# Designing a nanobody against a Pseudomonas monooxygenase family protein

The target is a Pseudomonas protein of the antibiotic biosynthesis monooxygenase family, and the sequence here may be just one domain of it.

Target sequence: MHINAINTLEVRFAEEPDDSFEQRLAVYRERFEAEQGCVGFSVSRSQLEPHLWLLTGHWANAAQMTEHFHTEGMTELVRELVEYQASVNFASFSKVITED

Starting nanobody: QVQLVESGGGLVQPGGSLRLSCAASGSDFGFLRMGWYRQAPGKQRELVAHILIFGTTNYADSVKGRFTISRDNAKNTVYLQMNSLKPEDTAVYYCNENRGSFRLNADEPDGEDSSWGQGTQVTVSS

The site pairs a helical surface, including the target's Phe69, His70 and Val78, with a strand running through Val88, Phe90 and Ser92. The nanobody's CDR1 and CDR2 loops bring hydrophobic side chains to it, while CDR3 forms backbone hydrogen bonds along the strand. Residues are numbered sequentially along each chain, not by an antibody scheme.

Every structure and every effect on binding described here is computed rather than measured. Each variant is made from the best design so far and compared with it.

1. What happens when the binder's Ile53 changes to Leu? This CDR2 residue rests against the target's Phe69 and His70. Prediction: computed binding goes down, and the variant has no reliable pose. Leucine is just as hydrophobic but branches farther from the backbone, so shape probably matters here.

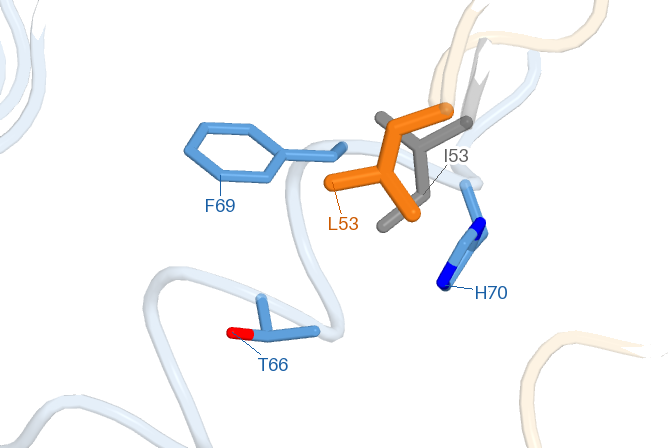
Ile53 to Leu near the target's Thr66, Phe69 and His70, with the old side chain in gray, the new one in orange and target residues in blue. The close-ups each come from a single predicted structure, whose polar contacts are dashed; the discussion ignores those that don't recur across predictions.

2. How does a charge fare at the same position? The change is Ile53 to Arg, again beside the target's Phe69 and His70. Prediction: the modelled interface deteriorates sharply. No trustworthy pose emerges. A long, charged side chain is likely a poor substitute for a compact one against these rings.

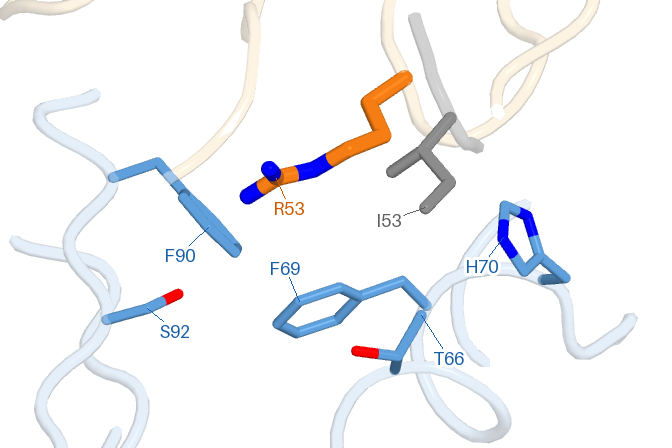
Ile53 to Arg, with the target's Thr66, Phe69, His70, Phe90 and Ser92.

3. What does changing Phe54 to Asp do? The CDR2 ring contacts the target's Phe69, Met74, Val78 and Phe90, and its backbone hydrogen-bonds to Thr75. Prediction: computed binding stays about level. The pose shifts, and Asp54 lies against the target's Arg79. The binder's Leu32 and Ile53 trade Phe69 for Val78, while its Phe29 moves from Ser94 to Phe90. This repacking and the nearby opposite charge may offset the lost ring. Phe54 stays.

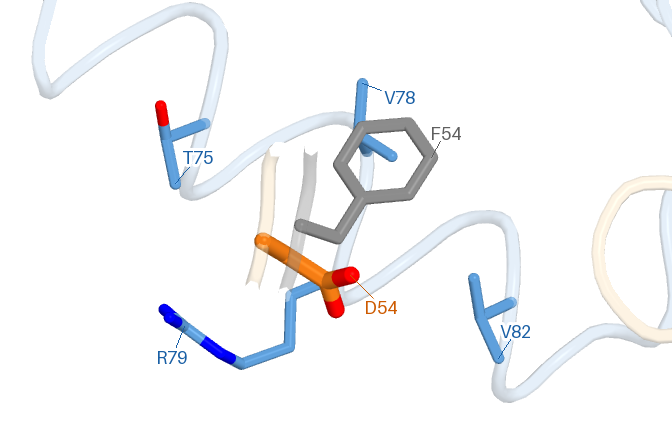
Phe54 to Asp, with the old binder laid onto the new pose, near the target's Thr75, Val78, Arg79 and Val82.

4. What if Gly100 changes to Leu? This CDR3 glycine forms a backbone hydrogen bond with the target's Ser92. Prediction: the effect is negative, with no dependable pose. The loop may lack room for a side chain, or need a backbone shape that glycine adopts more easily.

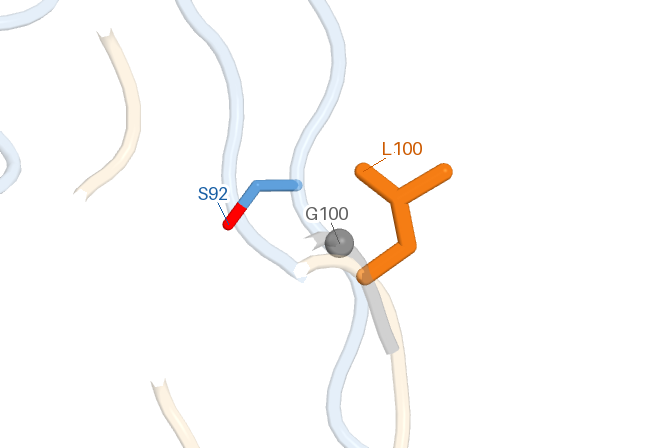
Gly100 to Leu beside the target's Ser92.

5. What comes of changing Ser101 to Trp? The small CDR3 serine touches the target's Ala91. Prediction: the modelled interface improves. The pose shifts, and Trp101 spreads across the target's Glu10, Arg12, Leu52, Ser87, Val88 and Asn89. CDR3 slides along the strand, so the backbone of Phe102 pairs with the target's Val88 instead of Phe90, and that of Leu104 with Ala86 instead of Val88. Ile53 gains a backbone hydrogen bond to the target's His70, though it stops packing there, and CDR1 loses contacts with Ser94 and Phe69. The broad indole ring probably helps by covering strand surface that serine cannot reach. Trp101 is carried forward.

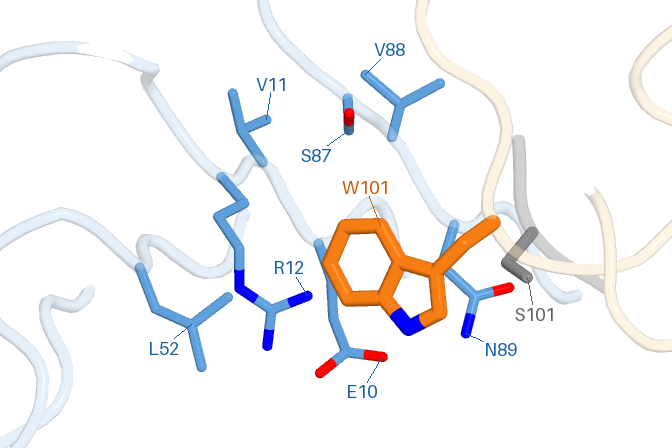
Ser101 to Trp, with the old binder laid onto the new pose, near the target's Glu10, Arg12, Leu52 and Ser87 through Asn89.

6. How does the design respond to changing Leu104 to Phe? This CDR3 leucine nestles against the target's Leu81, Val82 and Val88, with a backbone hydrogen bond to Ala86. Prediction: computed binding goes down steeply. Phe104 keeps those hydrophobic neighbours and adds Val78, but the bond to Ala86 disappears, as does the one from the binder's Ile53 to His70. The larger ring may push the backbone out of position.

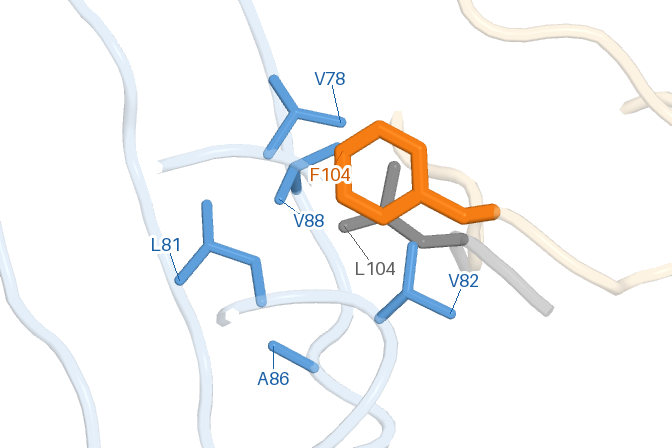
Leu104 to Phe among the target's Val78, Leu81, Val82, Ala86 and Val88.

7. What follows from changing Arg103 to Phe? This CDR3 arginine only grazes the target's Gln85, Ala86 and Ser87. Prediction: the effect is strongly negative. Phe103 rests on Ser87, and the contacts do not explain the loss. One possibility is that this polar edge suits a charged side chain better than a hydrophobic ring.

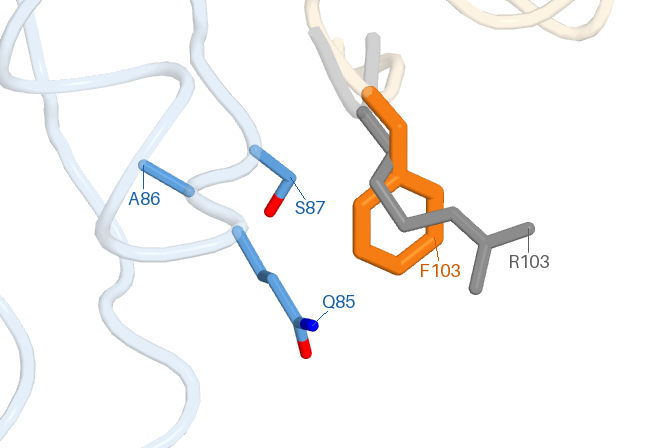
Arg103 to Phe near the target's Gln85, Ala86 and Ser87.

8. And if Arg99 changes to Trp? This arginine, also in CDR3, brushes the target's Asn89 and Phe90. Prediction: the modelled interface deteriorates. Trp99 finds no lasting contact with the target, so its bulk appears to add nothing and may disturb the loop.

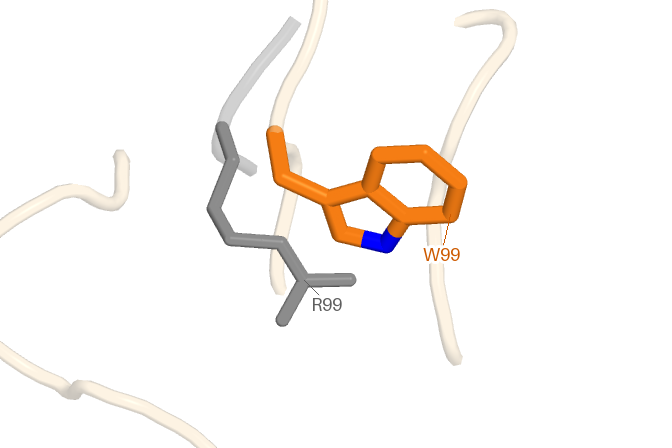
Arg99 to Trp, with no target residue close enough to be drawn.

9. What is the effect of changing Trp101 to Leu? The indole covers the target's Glu10, Arg12, Leu52 and Ser87 through Asn89. Prediction: computed binding goes down a long way, and the pose becomes uncertain. Hydrophobic character alone seems insufficient, perhaps because leucine is neither flat nor wide enough for this patch.

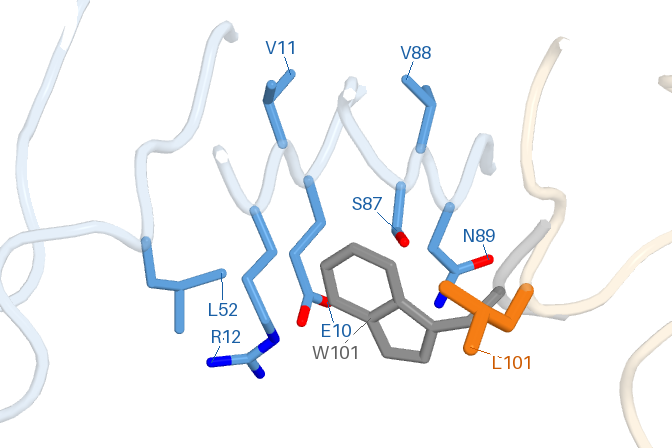
Trp101 to Leu, with the target's Glu10, Arg12, Leu52 and Ser87 through Asn89.

10. Where does changing Phe54 to Arg lead? In the best design so far, this ring sits among the target's Leu9, Phe69, Met74, Val78 and Phe90. Prediction: the effect is heavily negative, leaving no credible pose. Burying a charge among these residues would be costly. Aspartate found an alternative beside the target's Arg79, albeit in an earlier design, but that positive neighbour would probably repel arginine.

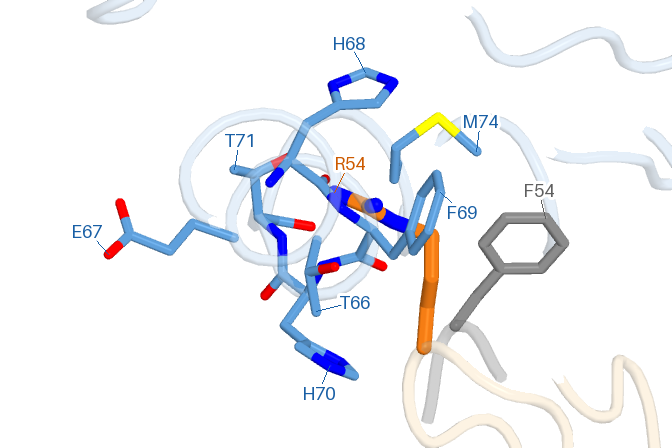
Phe54 to Arg, with the variant laid onto the earlier design's pose, near the target's Thr66 through Thr71 and Met74.

11. What happens when Arg33 changes to Tyr? This CDR1 residue has no consistent contact with the target. Prediction: computed binding goes up. Tyr33 makes no steady contact either, but the binder's Phe29 now packs against the target's Ala62, Phe93 and Ser94, while Phe54 lets go of Phe90. The benefit is presumably indirect, perhaps through the way CDR1 is held. Tyr33 is carried forward alongside Trp101.

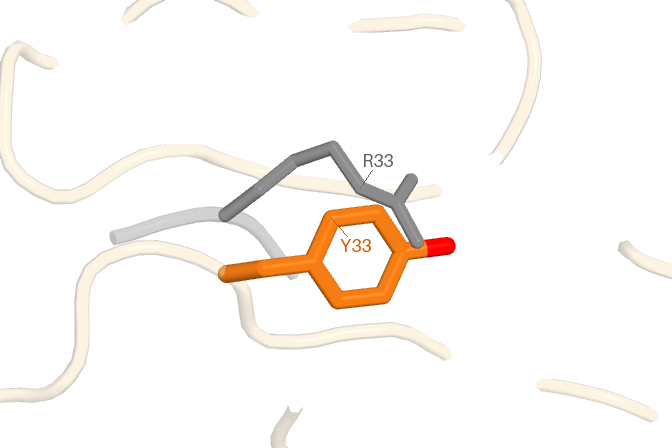
Arg33 to Tyr, with no target residue near enough to appear.

12. How does changing Phe29 to His play out? This CDR1 ring lies against the target's Ala62, Met65, Ser92, Phe93 and Ser94. Prediction: the effect is roughly neutral. His29 still touches Met65 and Ser92 and hydrogen-bonds to Ser94, while the binder's Ile53 loses its bond to His70. The new polar contact may compensate for reduced packing. Phe29 stays.

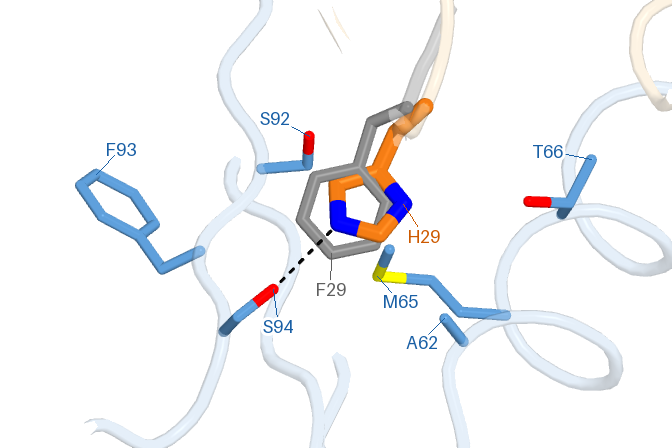
Phe29 to His, with the target's Ala62, Met65 and Ser92 through Ser94.

13. What about changing Trp101 to Tyr? The tryptophan reaches from the target's Ser87, Val88 and Asn89 across to Glu10, Arg12 and Leu52. Prediction: the modelled interface deteriorates greatly. Tyr101 keeps most of these neighbours and adds a hydrogen bond to Glu10, but no longer packs against Arg12 or Leu52. That bond apparently cannot replace the coverage of a double ring.

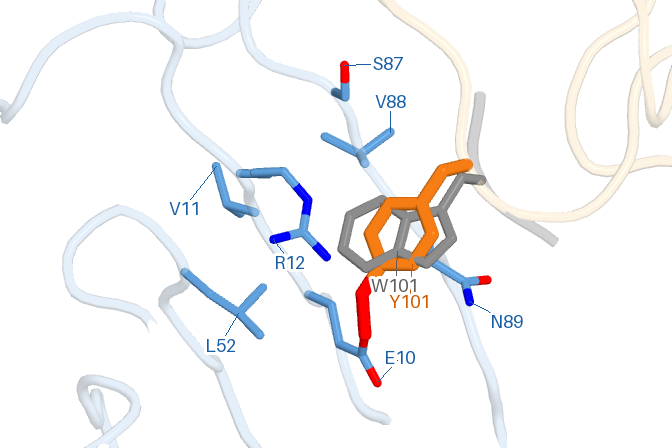
Trp101 to Tyr near the target's Glu10, Arg12, Leu52 and Ser87 through Asn89.

14. What results from changing Leu32 to Val? This CDR1 leucine touches the target's Val88 and Phe90. Prediction: computed binding goes down markedly. Val32 reaches only Phe90, and the binder's Phe29 loses Ala62, Phe93 and Ser94. Elsewhere, Phe54 picks up Phe90 and Phe102 picks up Val88. The shorter side chain probably leaves CDR1 less well seated.

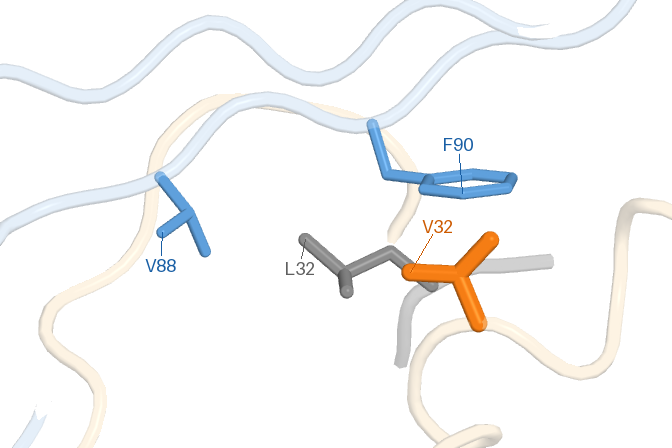
Leu32 to Val beside the target's Val88 and Phe90.

15. How does the interface take a change of Trp101 to Phe? The starting point is again the indole lying over the target's Glu10, Arg12, Leu52 and Ser87 through Asn89. Prediction: the effect is strongly negative, and the variant cannot be placed with confidence. As with tyrosine, a single ring seems too small.

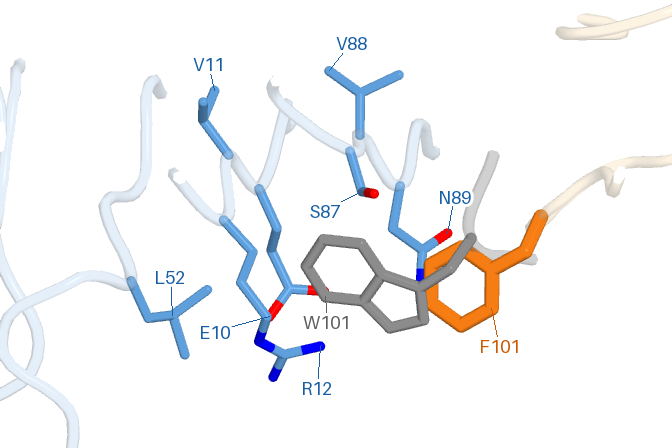
Trp101 to Phe, with the variant laid onto the earlier design's pose, near the target's Glu10, Arg12, Leu52 and Ser87 through Asn89.

16. What does changing Trp101 to Arg bring? The tryptophan's patch includes the target's acidic Glu10 and basic Arg12. Prediction: the modelled interface deteriorates severely. The pose shifts, and Arg101 merely skims the target's Asn89, Phe90 and Ala91. Backbone hydrogen bonds from the starting design return, joining the binder's Phe102 to Phe90 and Phe54 to Thr75, while Leu32 loses Val88. This suggests that tryptophan helps hold CDR3 in its new place along the strand.

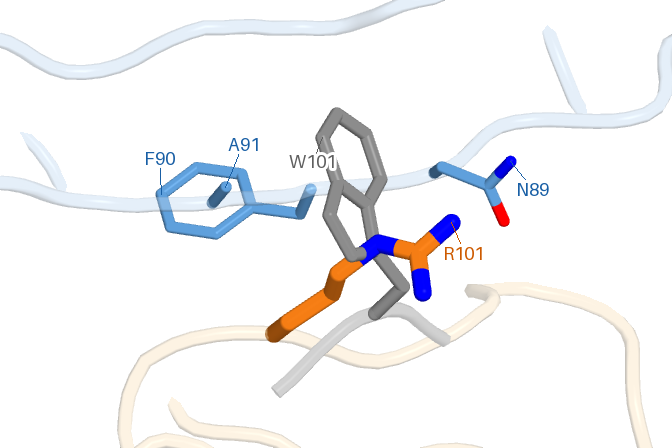
Trp101 to Arg, with the old binder laid onto the new pose, near the target's Asn89, Phe90 and Ala91.

17. What happens if Gly100 changes to Ser? In the best design so far, this glycine only lightly touches the target's Val88 and Asn89. Prediction: computed binding goes down sharply, with no reliable pose. Both a small side chain and the earlier leucine fare poorly, which hints that the loop depends on glycine's backbone freedom.

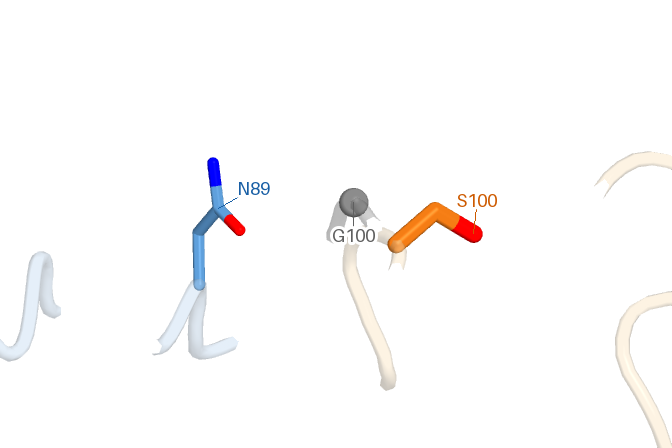
Gly100 to Ser beside the target's Asn89.

The best design overall carries Ser101 to Trp and Arg33 to Tyr. Its predicted binding is far better than that of the start, though confidence in the modelled interface is only moderate.

Final nanobody: QVQLVESGGGLVQPGGSLRLSCAASGSDFGFLYMGWYRQAPGKQRELVAHILIFGTTNYADSVKGRFTISRDNAKNTVYLQMNSLKPEDTAVYYCNENRGWFRLNADEPDGEDSSWGQGTQVTVSS

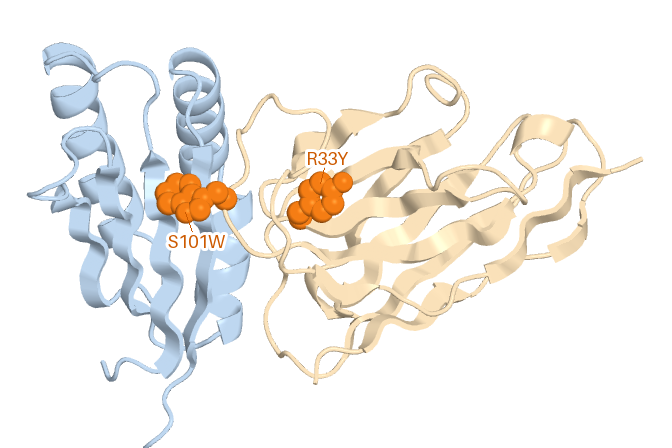
The whole final complex, with the target in pale blue, the binder in pale orange and the side chains that differ from the start as orange spheres.

What does this target want from a binder? The predictions favor a CDR3 that pairs with its exposed strand, with the backbones of Phe102 and Leu104 bonding to the target's Val88 and Ala86. Position 101 calls for tryptophan, broad enough to reach the target's Arg12 and Leu52. Position 104 favors leucine over a larger ring, and position 100 favors glycine.

In the other loops, the predictions favor Leu32 for its reach to the target's Val88 and Phe90, and Ile53 against Phe69 and Phe90. Phe54 suits the hydrophobic patch of Leu9, Met74 and Val78, although aspartate is tolerated in the starting design with a different pose. Position 29 accepts phenylalanine or histidine, and tyrosine at 33 seems to help indirectly. The framework's Asn73, left untested, hydrogen-bonds to the target's His70.

The predictions disfavor arginine at binder positions 53, 54 and 101, tryptophan at 99 and phenylalanine at 103. They also warn against assuming that a similar side chain will do, since conservative changes at 32, 53 and 101 all lower computed binding.